Q: The target is a thiol reductase thioredoxin from Halobacteria: MAVTIKDFYADWCGPCKSQEQILEELEAEYDGVEFERIDVDERQEIANEYQVRSLPTLIVENDEGIVDRFVGVTQADDLTDAFEKAQAGAEA

The starting design is a 65-residue minibinder: PSIFDNFAREEAKGFDSEEAFAARMRENIAAIKDPELKRRLFARAMELMREYLAVRAGLIPPHNQ

How does it sit on the target?

A: All structures and outcomes here come from prediction, with no affinity measured. Binder residues Ile3, Phe4, Phe7, Ile29, Ile32 and Leu41 gather around Trp12, on a target loop. The binder's Asn6 and Asn28 add hydrogen bonds to the target backbone.

Q: In binder helix 2, Asn28 hydrogen-bonds to the backbone of target Gly14. What does N28E do?

A: It comes out behind in the prediction, with no reliable pose. Glutamate cannot donate a hydrogen bond as asparagine can, which may matter here.

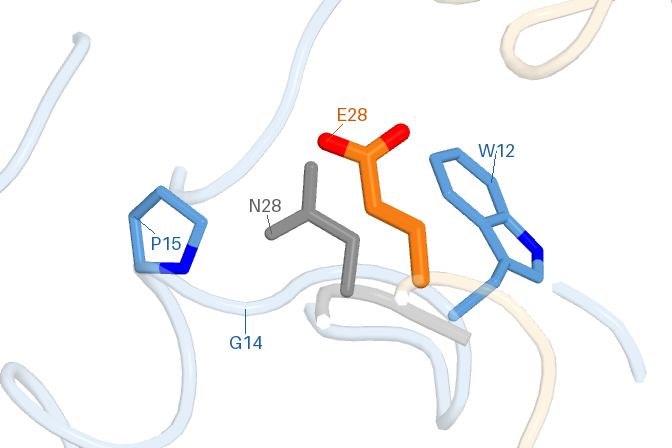
N28E beside target Trp12, Gly14 and Pro15, with the old side chain gray, the new one orange and target residues blue. These views use one predicted model apiece and draw its polar contacts as dashes; the description keeps to bonds found in a majority of the models.

Q: Phe4, in binder helix 1, rests against target Trp12. What about F4K?

A: This variant is a poorer predicted binder. Its placement is uncertain, but flexible lysine probably matches tryptophan's flat surface less well than a ring does.

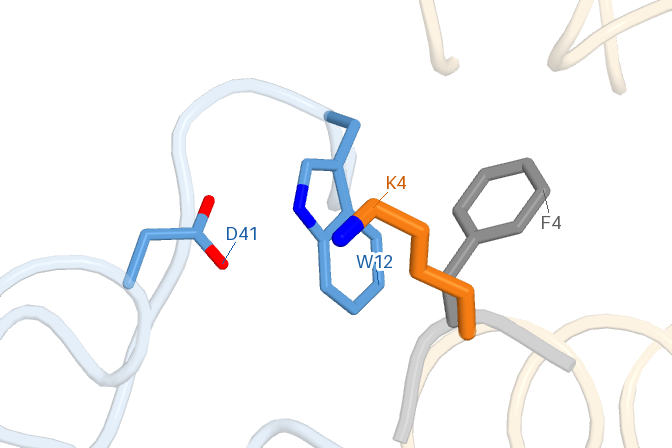
F4K with target Trp12 and Asp41.

Q: Ile3, in the same helix, touches target Trp12, Val40, Arg53, Ser54 and Leu55. How does I3T fare?

A: It is predicted to bind more weakly, and its contacts are unclear. Smaller, polar threonine likely fills this largely hydrophobic pocket less well.

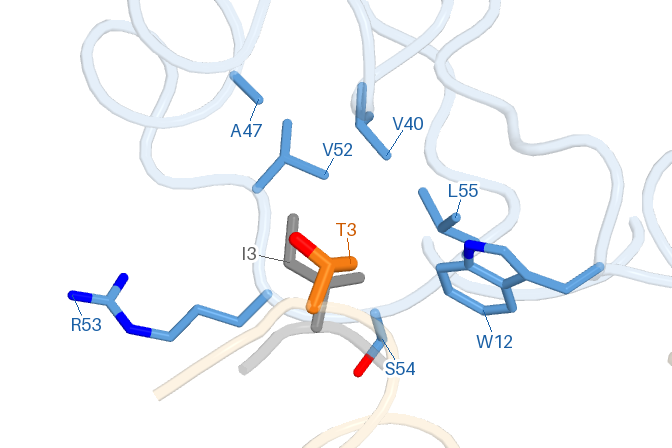
I3T among target residues including Trp12, Val40 and Leu55.

Q: Ile32, on a binder loop, contacts target Trp12. What happens with I32F?

A: The edit is predicted to destabilize the complex. No dependable pose emerges, though the ring may be too bulky for this spot.

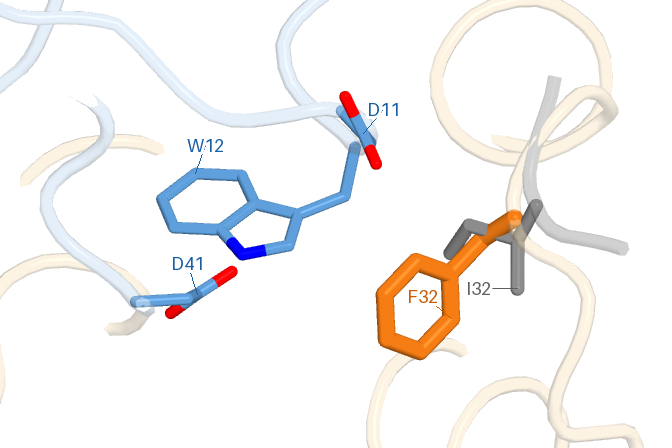
I32F near target Asp11, Trp12 and Asp41.

Q: Asn6, in binder helix 1, hydrogen-bonds to the backbone of target Arg53. And N6E?

A: It falls behind the parent in the prediction and cannot be placed with confidence. A charge opposite to arginine's apparently does not substitute for an amide that bonds to the backbone.

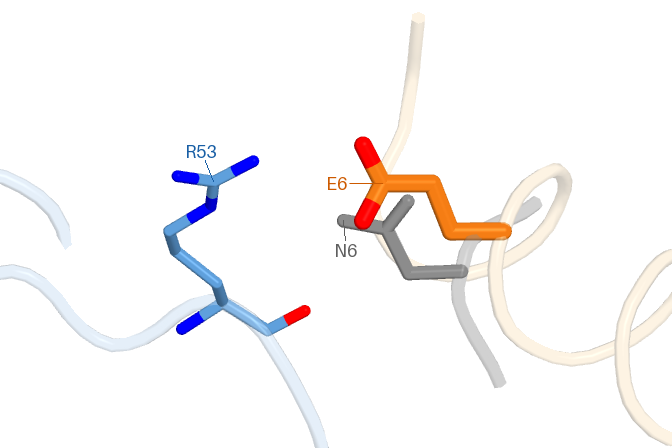
N6E beside target Arg53.

Q: Back at binder Phe4, against target Trp12, what does F4D do?

A: It is predicted to be severely damaging. The geometry is unresolved, but short, charged aspartate would offer the tryptophan little cover.

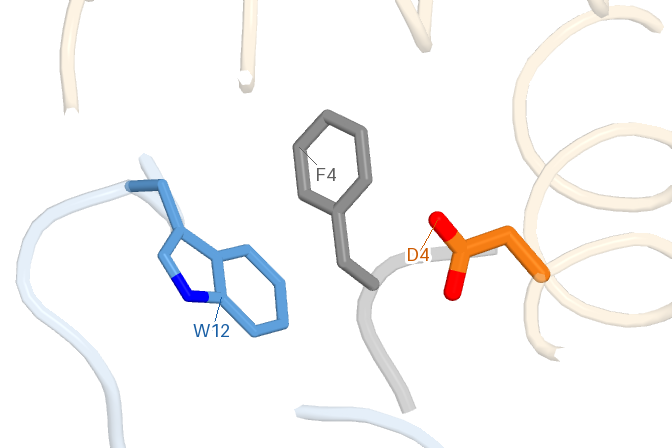
F4D laid onto the parent's pose, with target Trp12.

Q: And F4R, replacing that same ring on Trp12?

A: This variant is predicted to bind more weakly. Arg4 still touches target Trp12 and forms a salt bridge with target Asp41, which seemingly does not repay the loss of the aromatic ring.

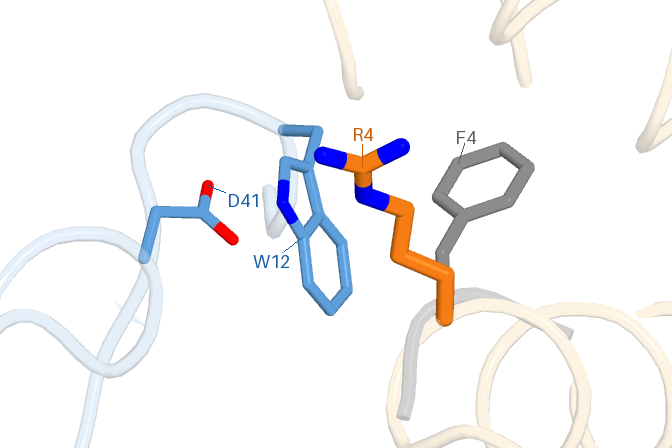
F4R with target Trp12 and Asp41.

Q: What if F4V puts valine at that Trp12 contact?

A: It is a far poorer predicted binder, without a settled pose. Valine is hydrophobic, but it may have too little reach, and it is not well suited to helices.

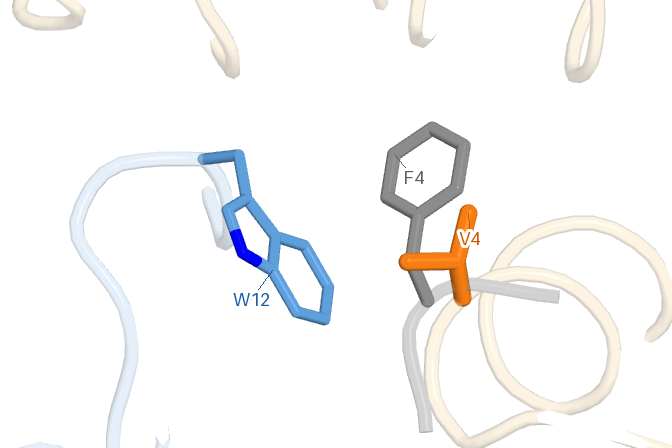
F4V beside target Trp12.

Q: Phe7, in binder helix 1, lies against target Trp12, Cys13 and Pro15. How about F7E?

A: The edit is predicted to be damaging. Its contacts cannot be trusted, but putting a charge against this nonpolar patch is probably costly.

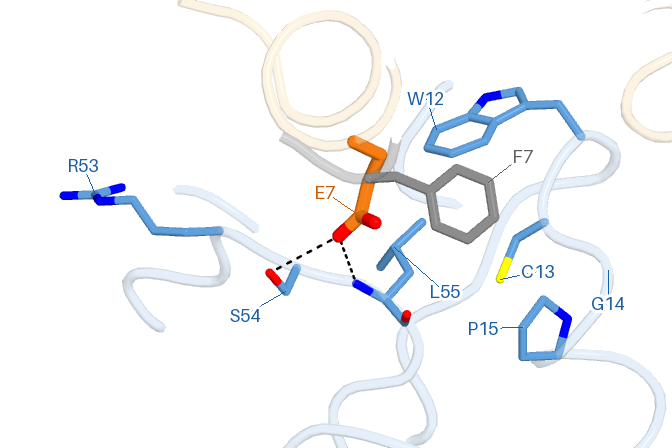
F7E with target residues including Trp12, Cys13 and Pro15.

Q: The binder's own Gly14, in helix 1, has no consistent target contact. What does G14Q change?

A: It is predicted to be tolerated, about level with the parent. Gln14 makes no lasting contact either, which likely explains the tie. The edit is not kept.

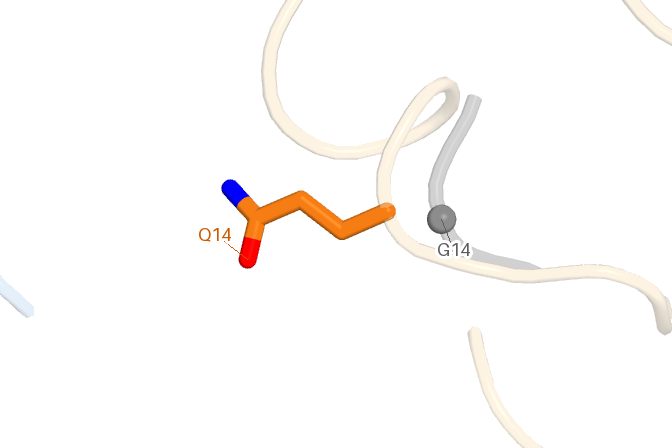
G14Q, with no target residue near enough to draw.

Q: How does F4L do, with leucine replacing the binder ring that meets target Trp12?

A: It comes out behind in the prediction, its pose in doubt. Hydrophobicity alone appears insufficient at this position.

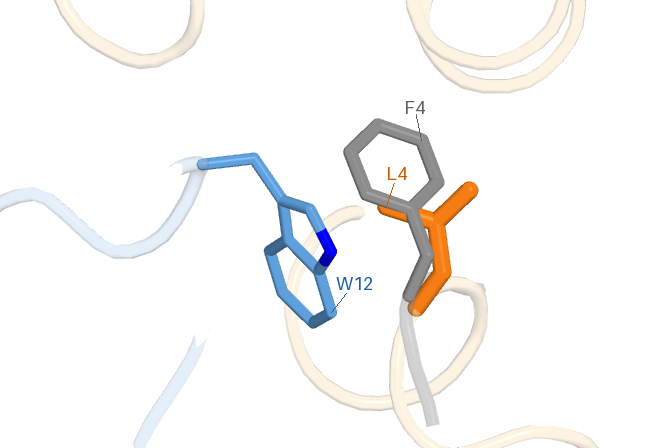
F4L beside target Trp12.

Q: F7Y adds a hydroxyl to the binder ring touching target Trp12, Cys13 and Pro15. What is the result?

A: Predicted binding is weaker, so the starting design remains the parent. There is no clear pose to inspect, but the hydroxyl might crowd the patch or be buried without a partner.

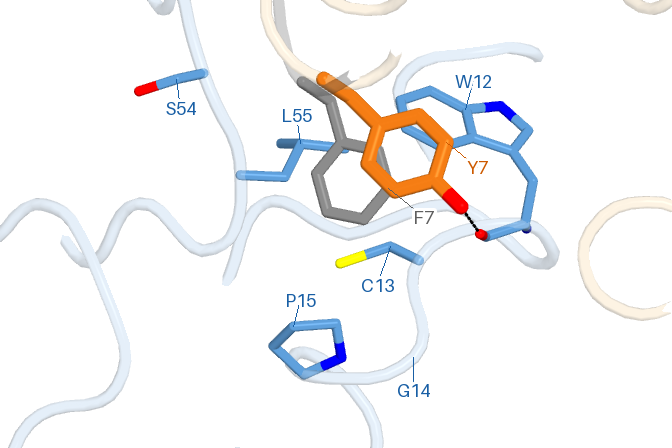
F7Y with target residues including Trp12, Cys13 and Pro15.

Q: F4Y makes the same addition to binder Phe4, on target Trp12. How does it fare?

A: It comes out ahead in the prediction and becomes the parent. Tyr4 keeps the Trp12 contact, and binder Ile32 now also touches target Asp11. Retaining a ring probably preserves the packing, though the contacts show no direct role for the hydroxyl.

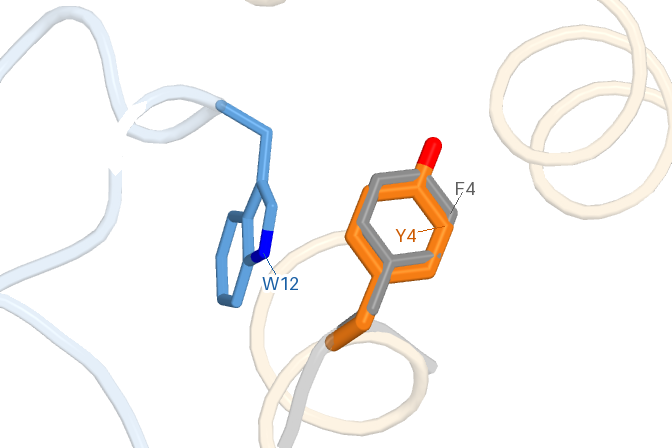
F4Y beside target Trp12.

Q: With binder Ile32 now against target Asp11 and Trp12, what does I32V do?

A: This variant is predicted to bind more tightly, and I32V joins F4Y in the parent. Val32 touches the same two residues, so the contacts do not explain the gain. A smaller side chain may simply fit more easily.

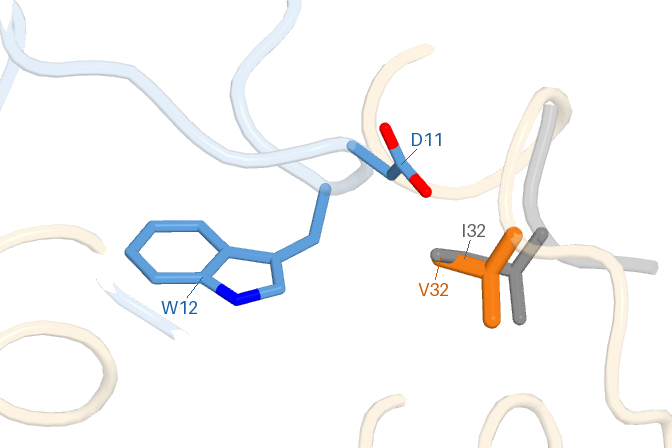
I32V with target Asp11 and Trp12.

Q: And V32R, replacing that valine next to target Asp11 and Trp12?

A: It is predicted to destabilize the complex greatly, leaving no credible pose. Despite the nearby acid, arginine is probably too large, as phenylalanine seems to be.

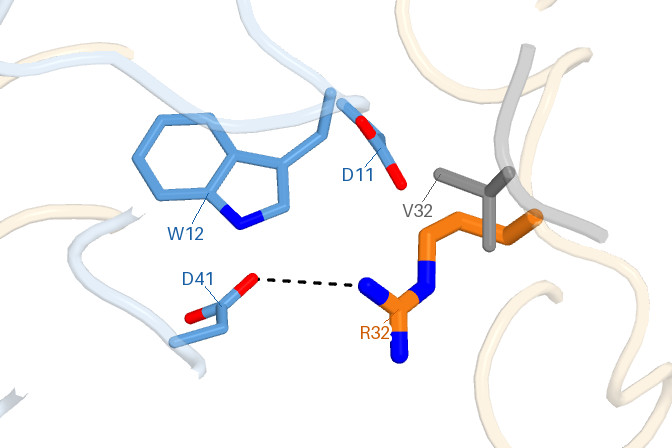
V32R near target Asp11, Trp12 and Asp41.

Q: In this parent, binder Ile3 touches target Trp12, Val40 and the stretch from Val52 to Leu55. What about I3Y?

A: It comes out far behind in the prediction. Tyr3 reaches target Ala47 and hydrogen-bonds to target Asn48 and the Val52 backbone, but loses Ser54 and Leu55. The new bonds apparently cannot make up for isoleucine's fit along that target loop.

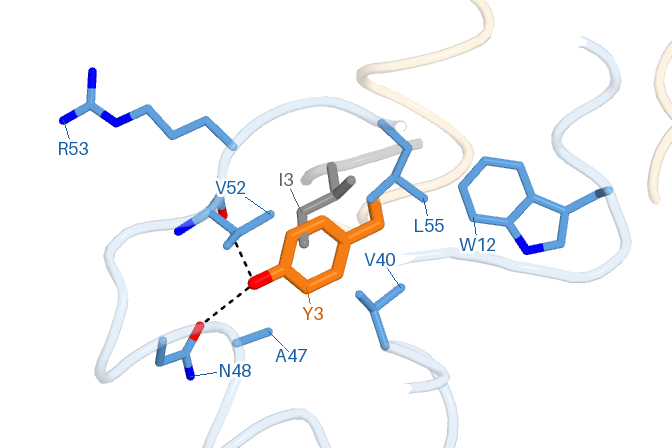
I3Y among target residues including Trp12, Ala47, Asn48 and Val52.

Q: Leu41, in binder helix 3, also meets target Trp12. How does L41M compare?

A: It is a much poorer predicted binder. Met41 still touches Trp12, but binder Val32 loses contact with target Asp11. Leucine's branched shape may help hold the neighboring loop in place.

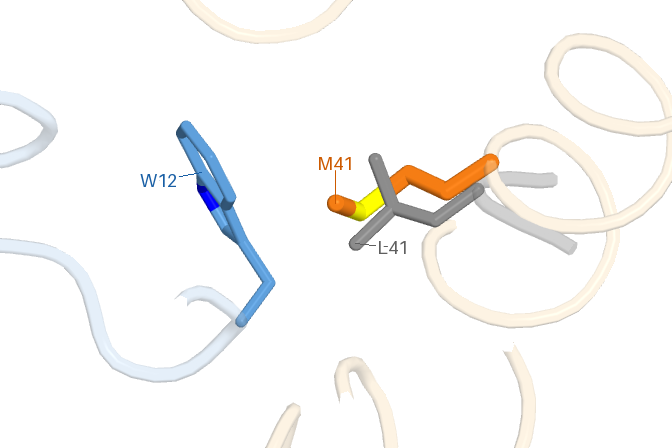
L41M beside target Trp12.

Q: Leu37, in the same binder helix, makes no regular contact with the target. What does L37R do?

A: The edit is predicted to be advantageous and is kept. Arg37 forms salt bridges with target Asp11 and Asp41. The gain likely comes from pairing with those acids without giving up an existing contact.

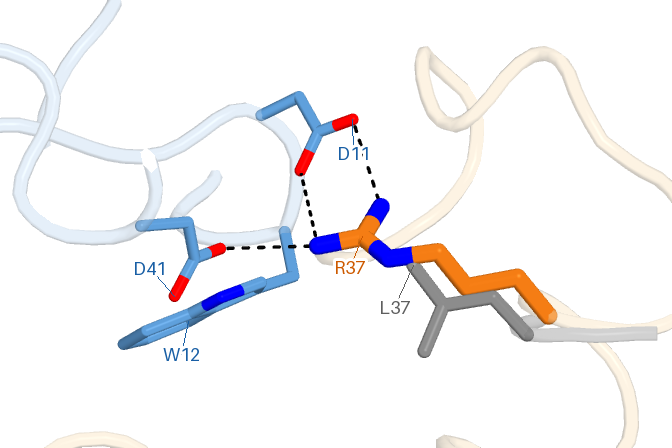
L37R with target Asp11, Trp12 and Asp41.

Q: Which variant is best overall?

A: The one carrying F4Y, I32V and L37R, a far better predicted binder than the start, with a confidently modelled interface: PSIYDNFAREEAKGFDSEEAFAARMRENIAAVKDPERKRRLFARAMELMREYLAVRAGLIPPHNQ

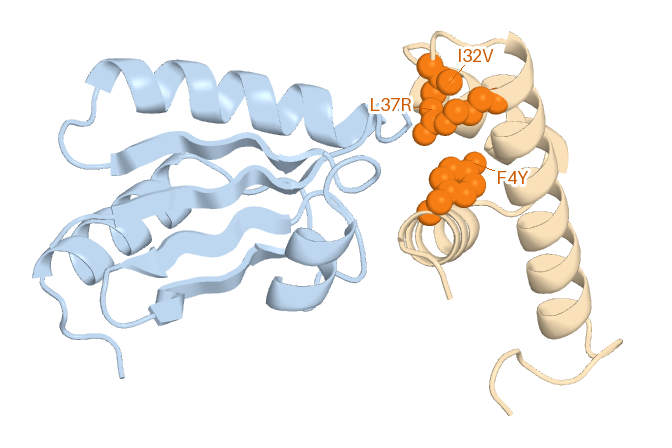
The whole final complex, with the target pale blue, the binder pale orange and side chains that differ from the start as orange spheres.

Q: So what does this target want from a binder?

A: The predictions favor a close-fitting, mostly hydrophobic surround for target Trp12. On the binder, that means isoleucine at 3, an aromatic ring at 4, preferably tyrosine, phenylalanine at 7, a small valine at 32 and leucine at 41. Ile29 also contributes a contact, though no variant tests it. Around this core, they favor Asn6 and Asn28 against the target backbone, and arginine at 37 facing target Asp11 and Asp41.

They disfavor charges in place of the packing residues or the two asparagines, bulky side chains at 3 or 32, threonine at 3, a hydroxyl on the ring at 7 and methionine at 41. New polar contacts appear to pay off where they leave the packing intact.